The target is the transcriptional regulator MraZ from Herpetosiphon.

Target sequence: MFLGEYEHTVDEKGRLAIPAKFRAGLAEGLVLTRGFDQNLLLYPMPVWRELAARINALPITQPSARNLRRLMFAGASDLGLDKQGRIVLPPNLRQYATITNQAVVTGMDSFIEIWSAERWQTVLDSFADEAPALAEHVSAFGI

Starting minibinder sequence: MKEHYTKAELEAFFDELIDLALRLMKNPDRRKGRAGYDIFMSWLMYGKDHEAPYYIEQLKAAA

Backbone model:
Amino acid sequence: MFLGEYEHTVDEKGRLAIPAKFRAGLAEGLVLTRGFDQNLLLYPMPVWRELAARINALPITQPSARNLRRLMFAGASDLGLDKQGRIVLPPNLRQYATITNQAVVTGMDSFIEIWSAERWQTVLDSFADEAPALAEHVSAFGI
Amino acid sequence: MKEHYTKAELEAFFDELIDLALRLMKNPDRRKGRAGYDIFMSWLMYGKDHEAPYYIEQLKAAA
Repeated sequence: MFLGEYEHTVDEKGRLAIPAKFRAGLAEGLVLTRGFDQNLLLYPMPVWRELAARINALPITQPSARNLRRLMFAGASDLGLDKQGRIVLPPNLRQYATITNQAVVTGMDSFIEIWSAERWQTVLDSFADEAPALAEHVSAFGI
Repeated sequence: MKEHYTKAELEAFFDELIDLALRLMKNPDRRKGRAGYDIFMSWLMYGKDHEAPYYIEQLKAAA
């Protein structure tokens, strides 16, 4: 269970500290891949294995299955935490997400997103514009 | 919801679901792109195979 948002620096070697609260969930390793919003997706290894198994069960003869494999697997990097609870962001993923010296690590319950601080601010700003409509829908479901 | 689909039926649903989701995620309207992403990730992370038609309907409605 990964909850909350945390802003951390990225050092010159591309190291990013994972929030201490998230580290136990990543003890078995993690996979970092491209997100769909010019961000990164970070999966605990057990979660990644389950996702990968679902993707691999799709018939490779279908073009959509091949496109999904390219999206999810080709850019993916398996990583581990160092002794200080940091990961090294691969340069291609740093460049894709436009992460320079600051990043926001956000919990998505079962996985994690990593954003440039600037783009995360854009996400927060969009919540202010859309929050009344979203809150209305959530309230309708008794949440 | 029908829970007993053939393998061929499930594979056809998966192909349609993935194609719709990837196309919707490329939509210039970022609200539709975000909806496509959210629906697809919900199916990928939490959806059961036989629930694929439900997710297909959500993707069509978001388009």

All structures and binding effects described here are computed rather than measured.

## Variant D15W

D15W, in the binder's first helix, is evaluated for its effect on binding, and the prediction is unfavorable. A small acidic side chain becomes a bulky aromatic one, but neither design can be placed reliably on the target, so contacts offer no explanation. The starting design remains the incumbent.

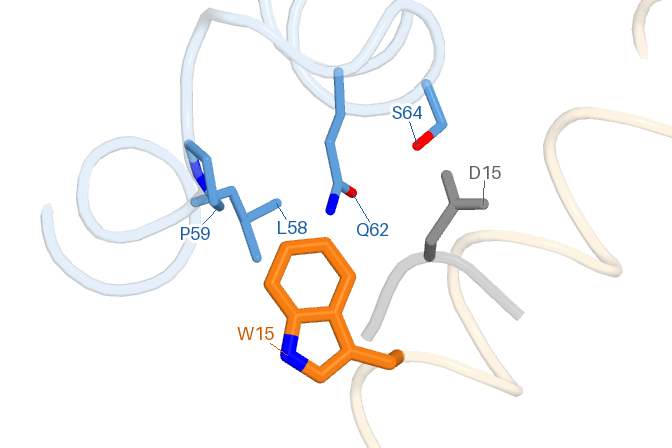
D15W near target Leu58, Pro59, Gln62 and Ser64, with the old side chain gray, the new one orange and target residues blue. Each close-up shows one of several predicted models, with close polar atoms joined by dashes; the text follows the consensus of the predictions, so the two can differ.

## Variant K48D

K48D, in a binder loop, is predicted to be a wash. The binding mode remains uncertain, although indifference to a charge reversal suggests that this charge matters little here.

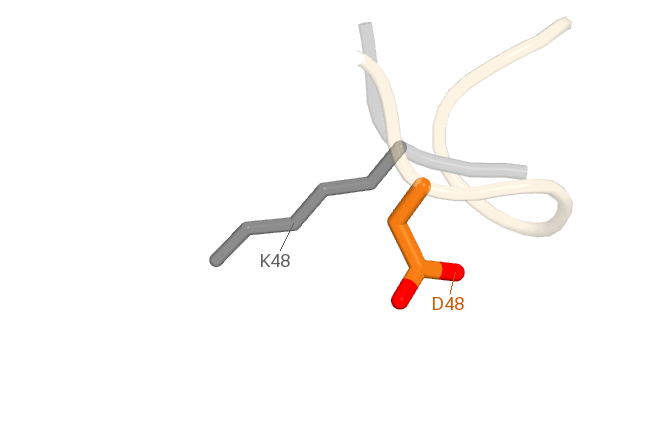
K48D, with no target residue close enough to be drawn.

## Variant E11G

Carrying E11G, the modelled complex appears as stable as the incumbent's. Glycine removes a charge from the first helix and generally loosens helices, but with no dependable pose, neither effect can be linked to the interface.

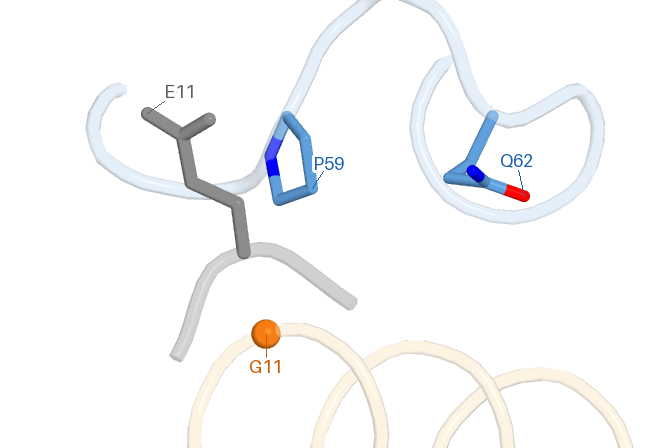
E11G beside target Pro59 and Gln62.

## Variant M25A

The M25A variant is expected to bind more weakly than the incumbent. Shortening this first-helix methionine may remove useful hydrophobic surface, though the docking is too uncertain to confirm it.

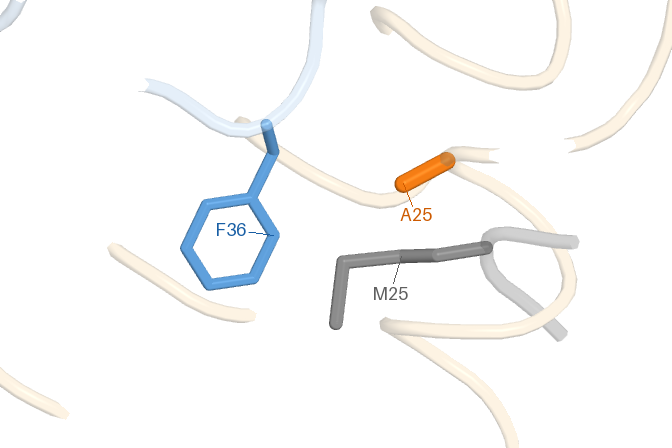
M25A beside target Phe36.

## Variant I18H

For I18H, also in the first helix, the computed verdict is unfavorable. A polar ring may be a poor substitute for a branched hydrocarbon here, but no trustworthy contacts are available.

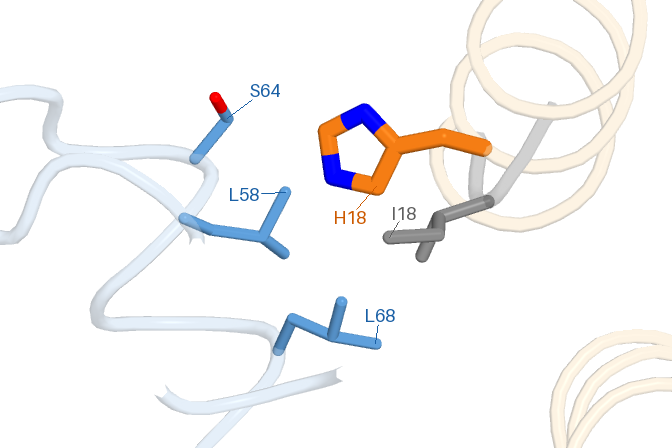
I18H near target Leu58, Ser64 and Leu68.

## Variant R34E

R34E, in the binder's second helix, is modelled as a probable impairment. The edit turns a positive charge negative, which could be costly near an acidic target residue, although neither design has a settled pose.

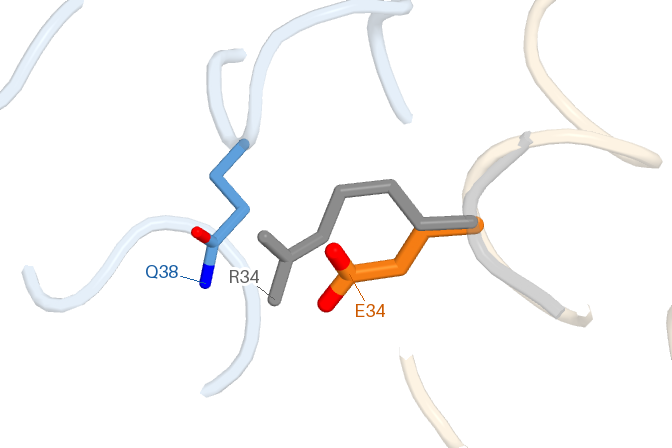
R34E near target Gln38, with the old binder laid onto the new pose.

## Variant W43Y

With W43Y, the predicted complex appears less stable than the incumbent's. This second-helix position may prefer the broad indole to a smaller phenol, but the interface is still unresolved.

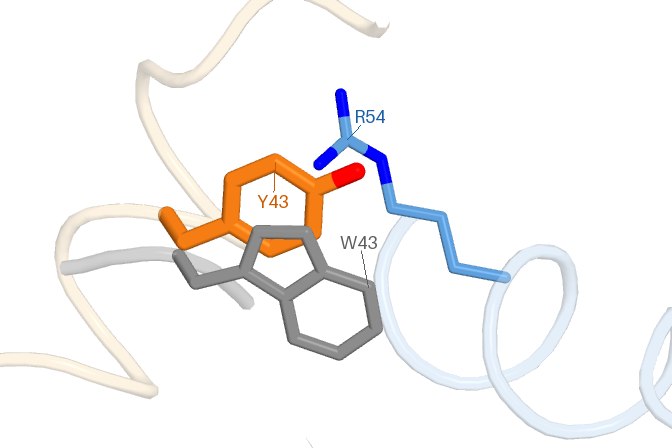
W43Y beside target Arg54.

## Variant Y37W

The Y37W variant is expected to bind far more strongly than the incumbent. With tyrosine at this second-helix position the binder has no reliable placement; with tryptophan it adopts a defined one, resting the new ring against target Phe36 and Leu41. The larger nonpolar face plausibly anchors the helix on this hydrophobic patch. Y37W is carried forward.

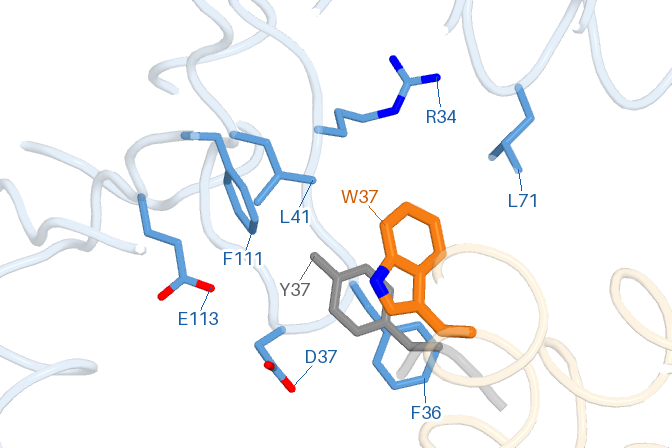
Y37W among target residues including Phe36, Leu41, Leu71 and Phe111.

## Variant D15M

D15M is evaluated on the new incumbent, and the prediction is favorable. Binder Asp15 touches target Gln62 and hydrogen-bonds to Ser64, whereas methionine lies across Pro59, Gln62, Ser64 and Ala65. Elsewhere, binder Asp19 takes up a hydrogen bond to target Ser64, binder Leu22 meets the same serine, and binder Met45 reaches target Tyr43, although binder Trp37 leaves target Leu41.

A flexible nonpolar chain seems to suit this junction of loop and helix. The earlier result with tryptophan, albeit in another background, suggests that hydrophobicity alone is insufficient. The incumbent becomes D15M/Y37W.

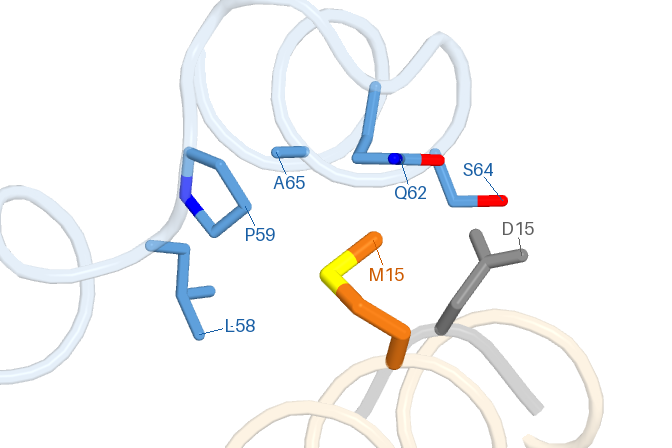
D15M among target Leu58, Pro59, Gln62, Ser64 and Ala65.

## Variant E11L

E11L is computed to make little difference. Glutamate and leucine both lean on target Pro59, and binder Trp37 regains target Leu41 without evident benefit. Added hydrophobicity at position 11 seems unnecessary, and the edit is not kept.

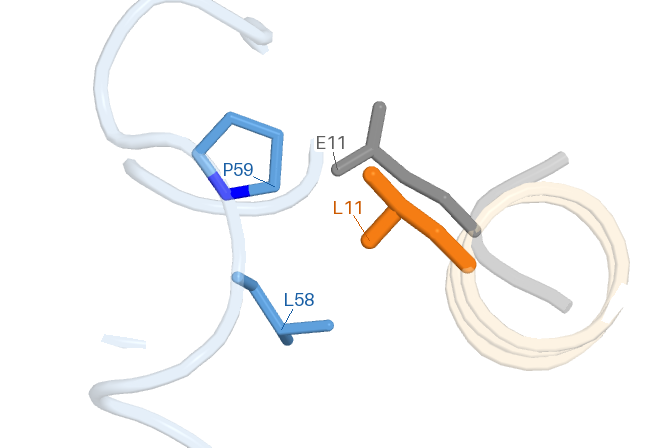
E11L beside target Leu58 and Pro59.

## Variant F40L

Carrying F40L in the second helix, the modelled complex appears more stable than the incumbent's. Binder Phe40 presses against target Leu68, while leucine only grazes Leu68 and Leu71. However, binder Met25 and Trp37 now both reach target Leu71, and Trp37 recovers target Leu41.

The smaller side chain may let its neighbors settle onto the hydrophobic surface. This apparently outweighs the loss of contacts from binder Asp19 and Leu22 to target Ser64, and of packing between binder Leu44 and target Arg54. The incumbent becomes D15M/Y37W/F40L.

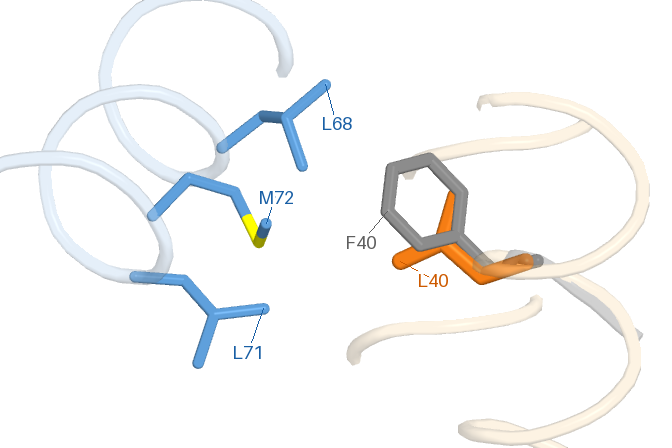
F40L near target Leu68, Leu71 and Met72.

## Variant L44K

The L44K variant is predicted to bind far more weakly than the incumbent. Binder Leu44, in the second helix, sits against target Leu51 and Leu68 and makes a backbone hydrogen bond to Arg54. With lysine, the binder no longer docks reliably, probably because burying a charge among leucines is costly.

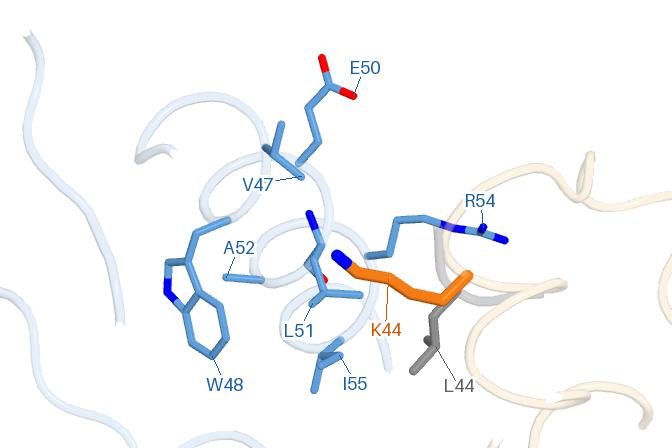
L44K laid onto the earlier design's pose, near target Val47, Leu51, Arg54 and Ile55.

## Variant M41I

When M41I is assessed, the predicted effect is unfavorable. Both side chains contact target Met72 from the second helix, and the variant even adds packing of binder Arg30 on target Phe36 and binder Leu44 on target Ile55. The contacts do not explain the decline; isoleucine's stiffer, branched shape may fit less well.

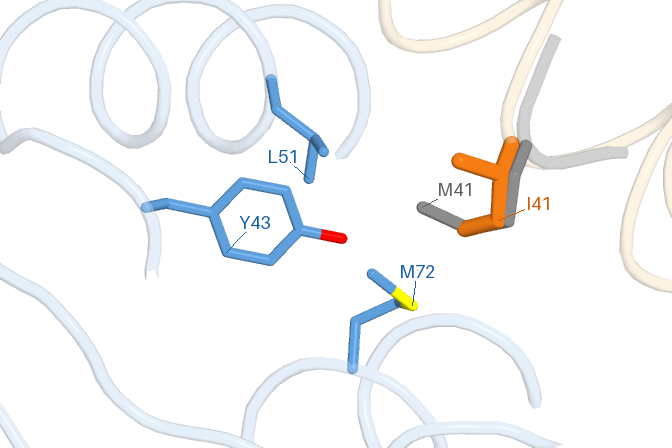
M41I near target Tyr43, Leu51 and Met72.

## Variant M25W

M25W is modelled as a severe impairment. Tryptophan keeps methionine's contact with target Leu71 and adds Phe36, but binder Leu44 loses target Leu68. The bulky ring may displace packing elsewhere. Since alanine also fares poorly in the starting design, an intermediate size seems preferred.

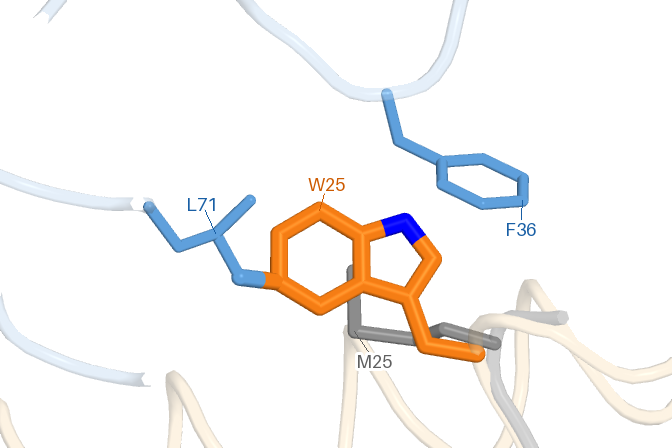
M25W beside target Phe36 and Leu71.

## Variant M15Y

With M15Y, the computed complex appears far less stable than the incumbent's. In the incumbent, binder Met15 contacts target Leu58, Gln62 and Ala65; tyrosine meets Pro59 and Gln62 instead. A rigid ring probably cannot follow the surface as methionine does, consistent with the result for D15W.

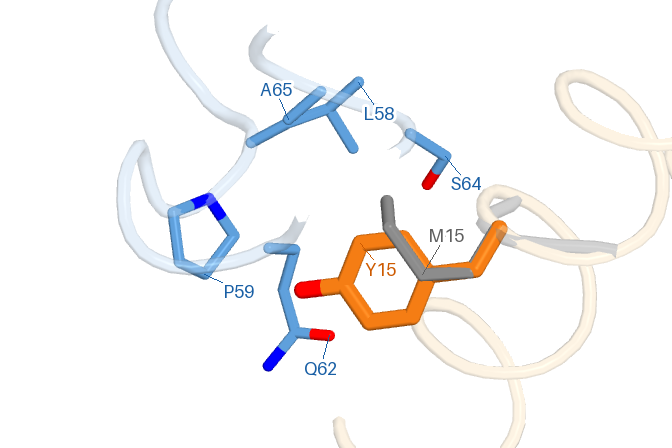
M15Y among target Leu58, Pro59, Gln62, Ser64 and Ala65.

## Variant G33V

The G33V variant is expected to show much weaker binding than the incumbent. Binder Gly33, in the second helix, scarcely brushes target Phe36, whereas valine presses against it. Binder Asp19, Met25 and Trp37 gain contacts with target Ser64, Phe36 and Met72, respectively, but binder Leu44 again loses target Leu68. Valine may act as a wedge where the helix needs a close approach.

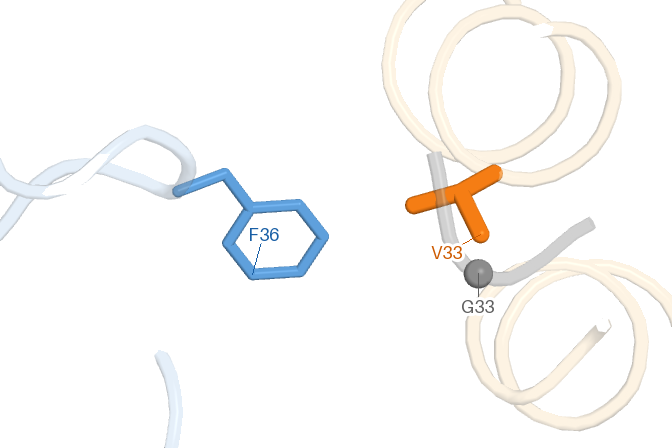
G33V beside target Phe36.

## Variant E11N

E11N is evaluated for its effect on binding, and the prediction is neutral. Asparagine touches target Pro59 as glutamate does. Together with the glycine and leucine variants, this suggests a tolerant position, and the incumbent stands.

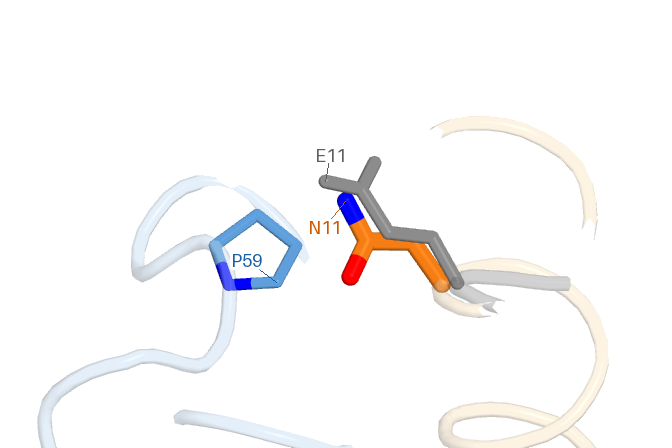
E11N beside target Pro59.

## What the predictions favor

The best design overall is D15M/Y37W/F40L, which has a confidently modelled interface and is predicted to bind far better than the start.

Final sequence: MKEHYTKAELEAFFMELIDLALRLMKNPDRRKGRAGWDILMSWLMYGKDHEAPYYIEQLKAAA

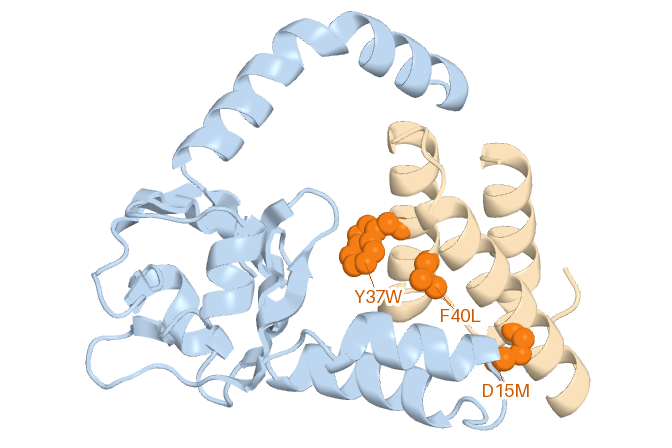
The final complex, with the target pale blue, the binder pale orange and the D15M/Y37W/F40L side chains as orange spheres.

The predictions favor a hydrophobic face matched in shape to MraZ. On the binder's second helix, Trp37 covers target Phe36, Leu41 and Leu71, while binder Leu44 meets target Leu51 and Leu68. Methionine is preferred to isoleucine at position 41, and leucine to phenylalanine at 40. On the first helix, nonaromatic, nonpolar side chains fare best: Met15 against target Leu58, Gln62 and Ala65, Ile18 against target Ser64 and Leu68, and Met25 against target Leu71.

Polar contacts complete the modelled interface. Binder Arg30 and Arg34 form salt bridges with target Asp37, which may explain the cost of R34E. Target Arg54 pairs with binder Asp49, lies against binder Trp43 and makes backbone hydrogen bonds with binder residues 43, 44 and 47. Binder positions 11 and 48 appear permissive, although the latter is varied only in the starting design.

The predictions disfavor lysine at binder position 44, a negative charge at 34, a smaller ring at 43, aromatic bulk at 15 or 25, and valine in place of Gly33. Additional contacts are no guarantee of improvement: a side chain seems to help only when it leaves its neighbors room to pack.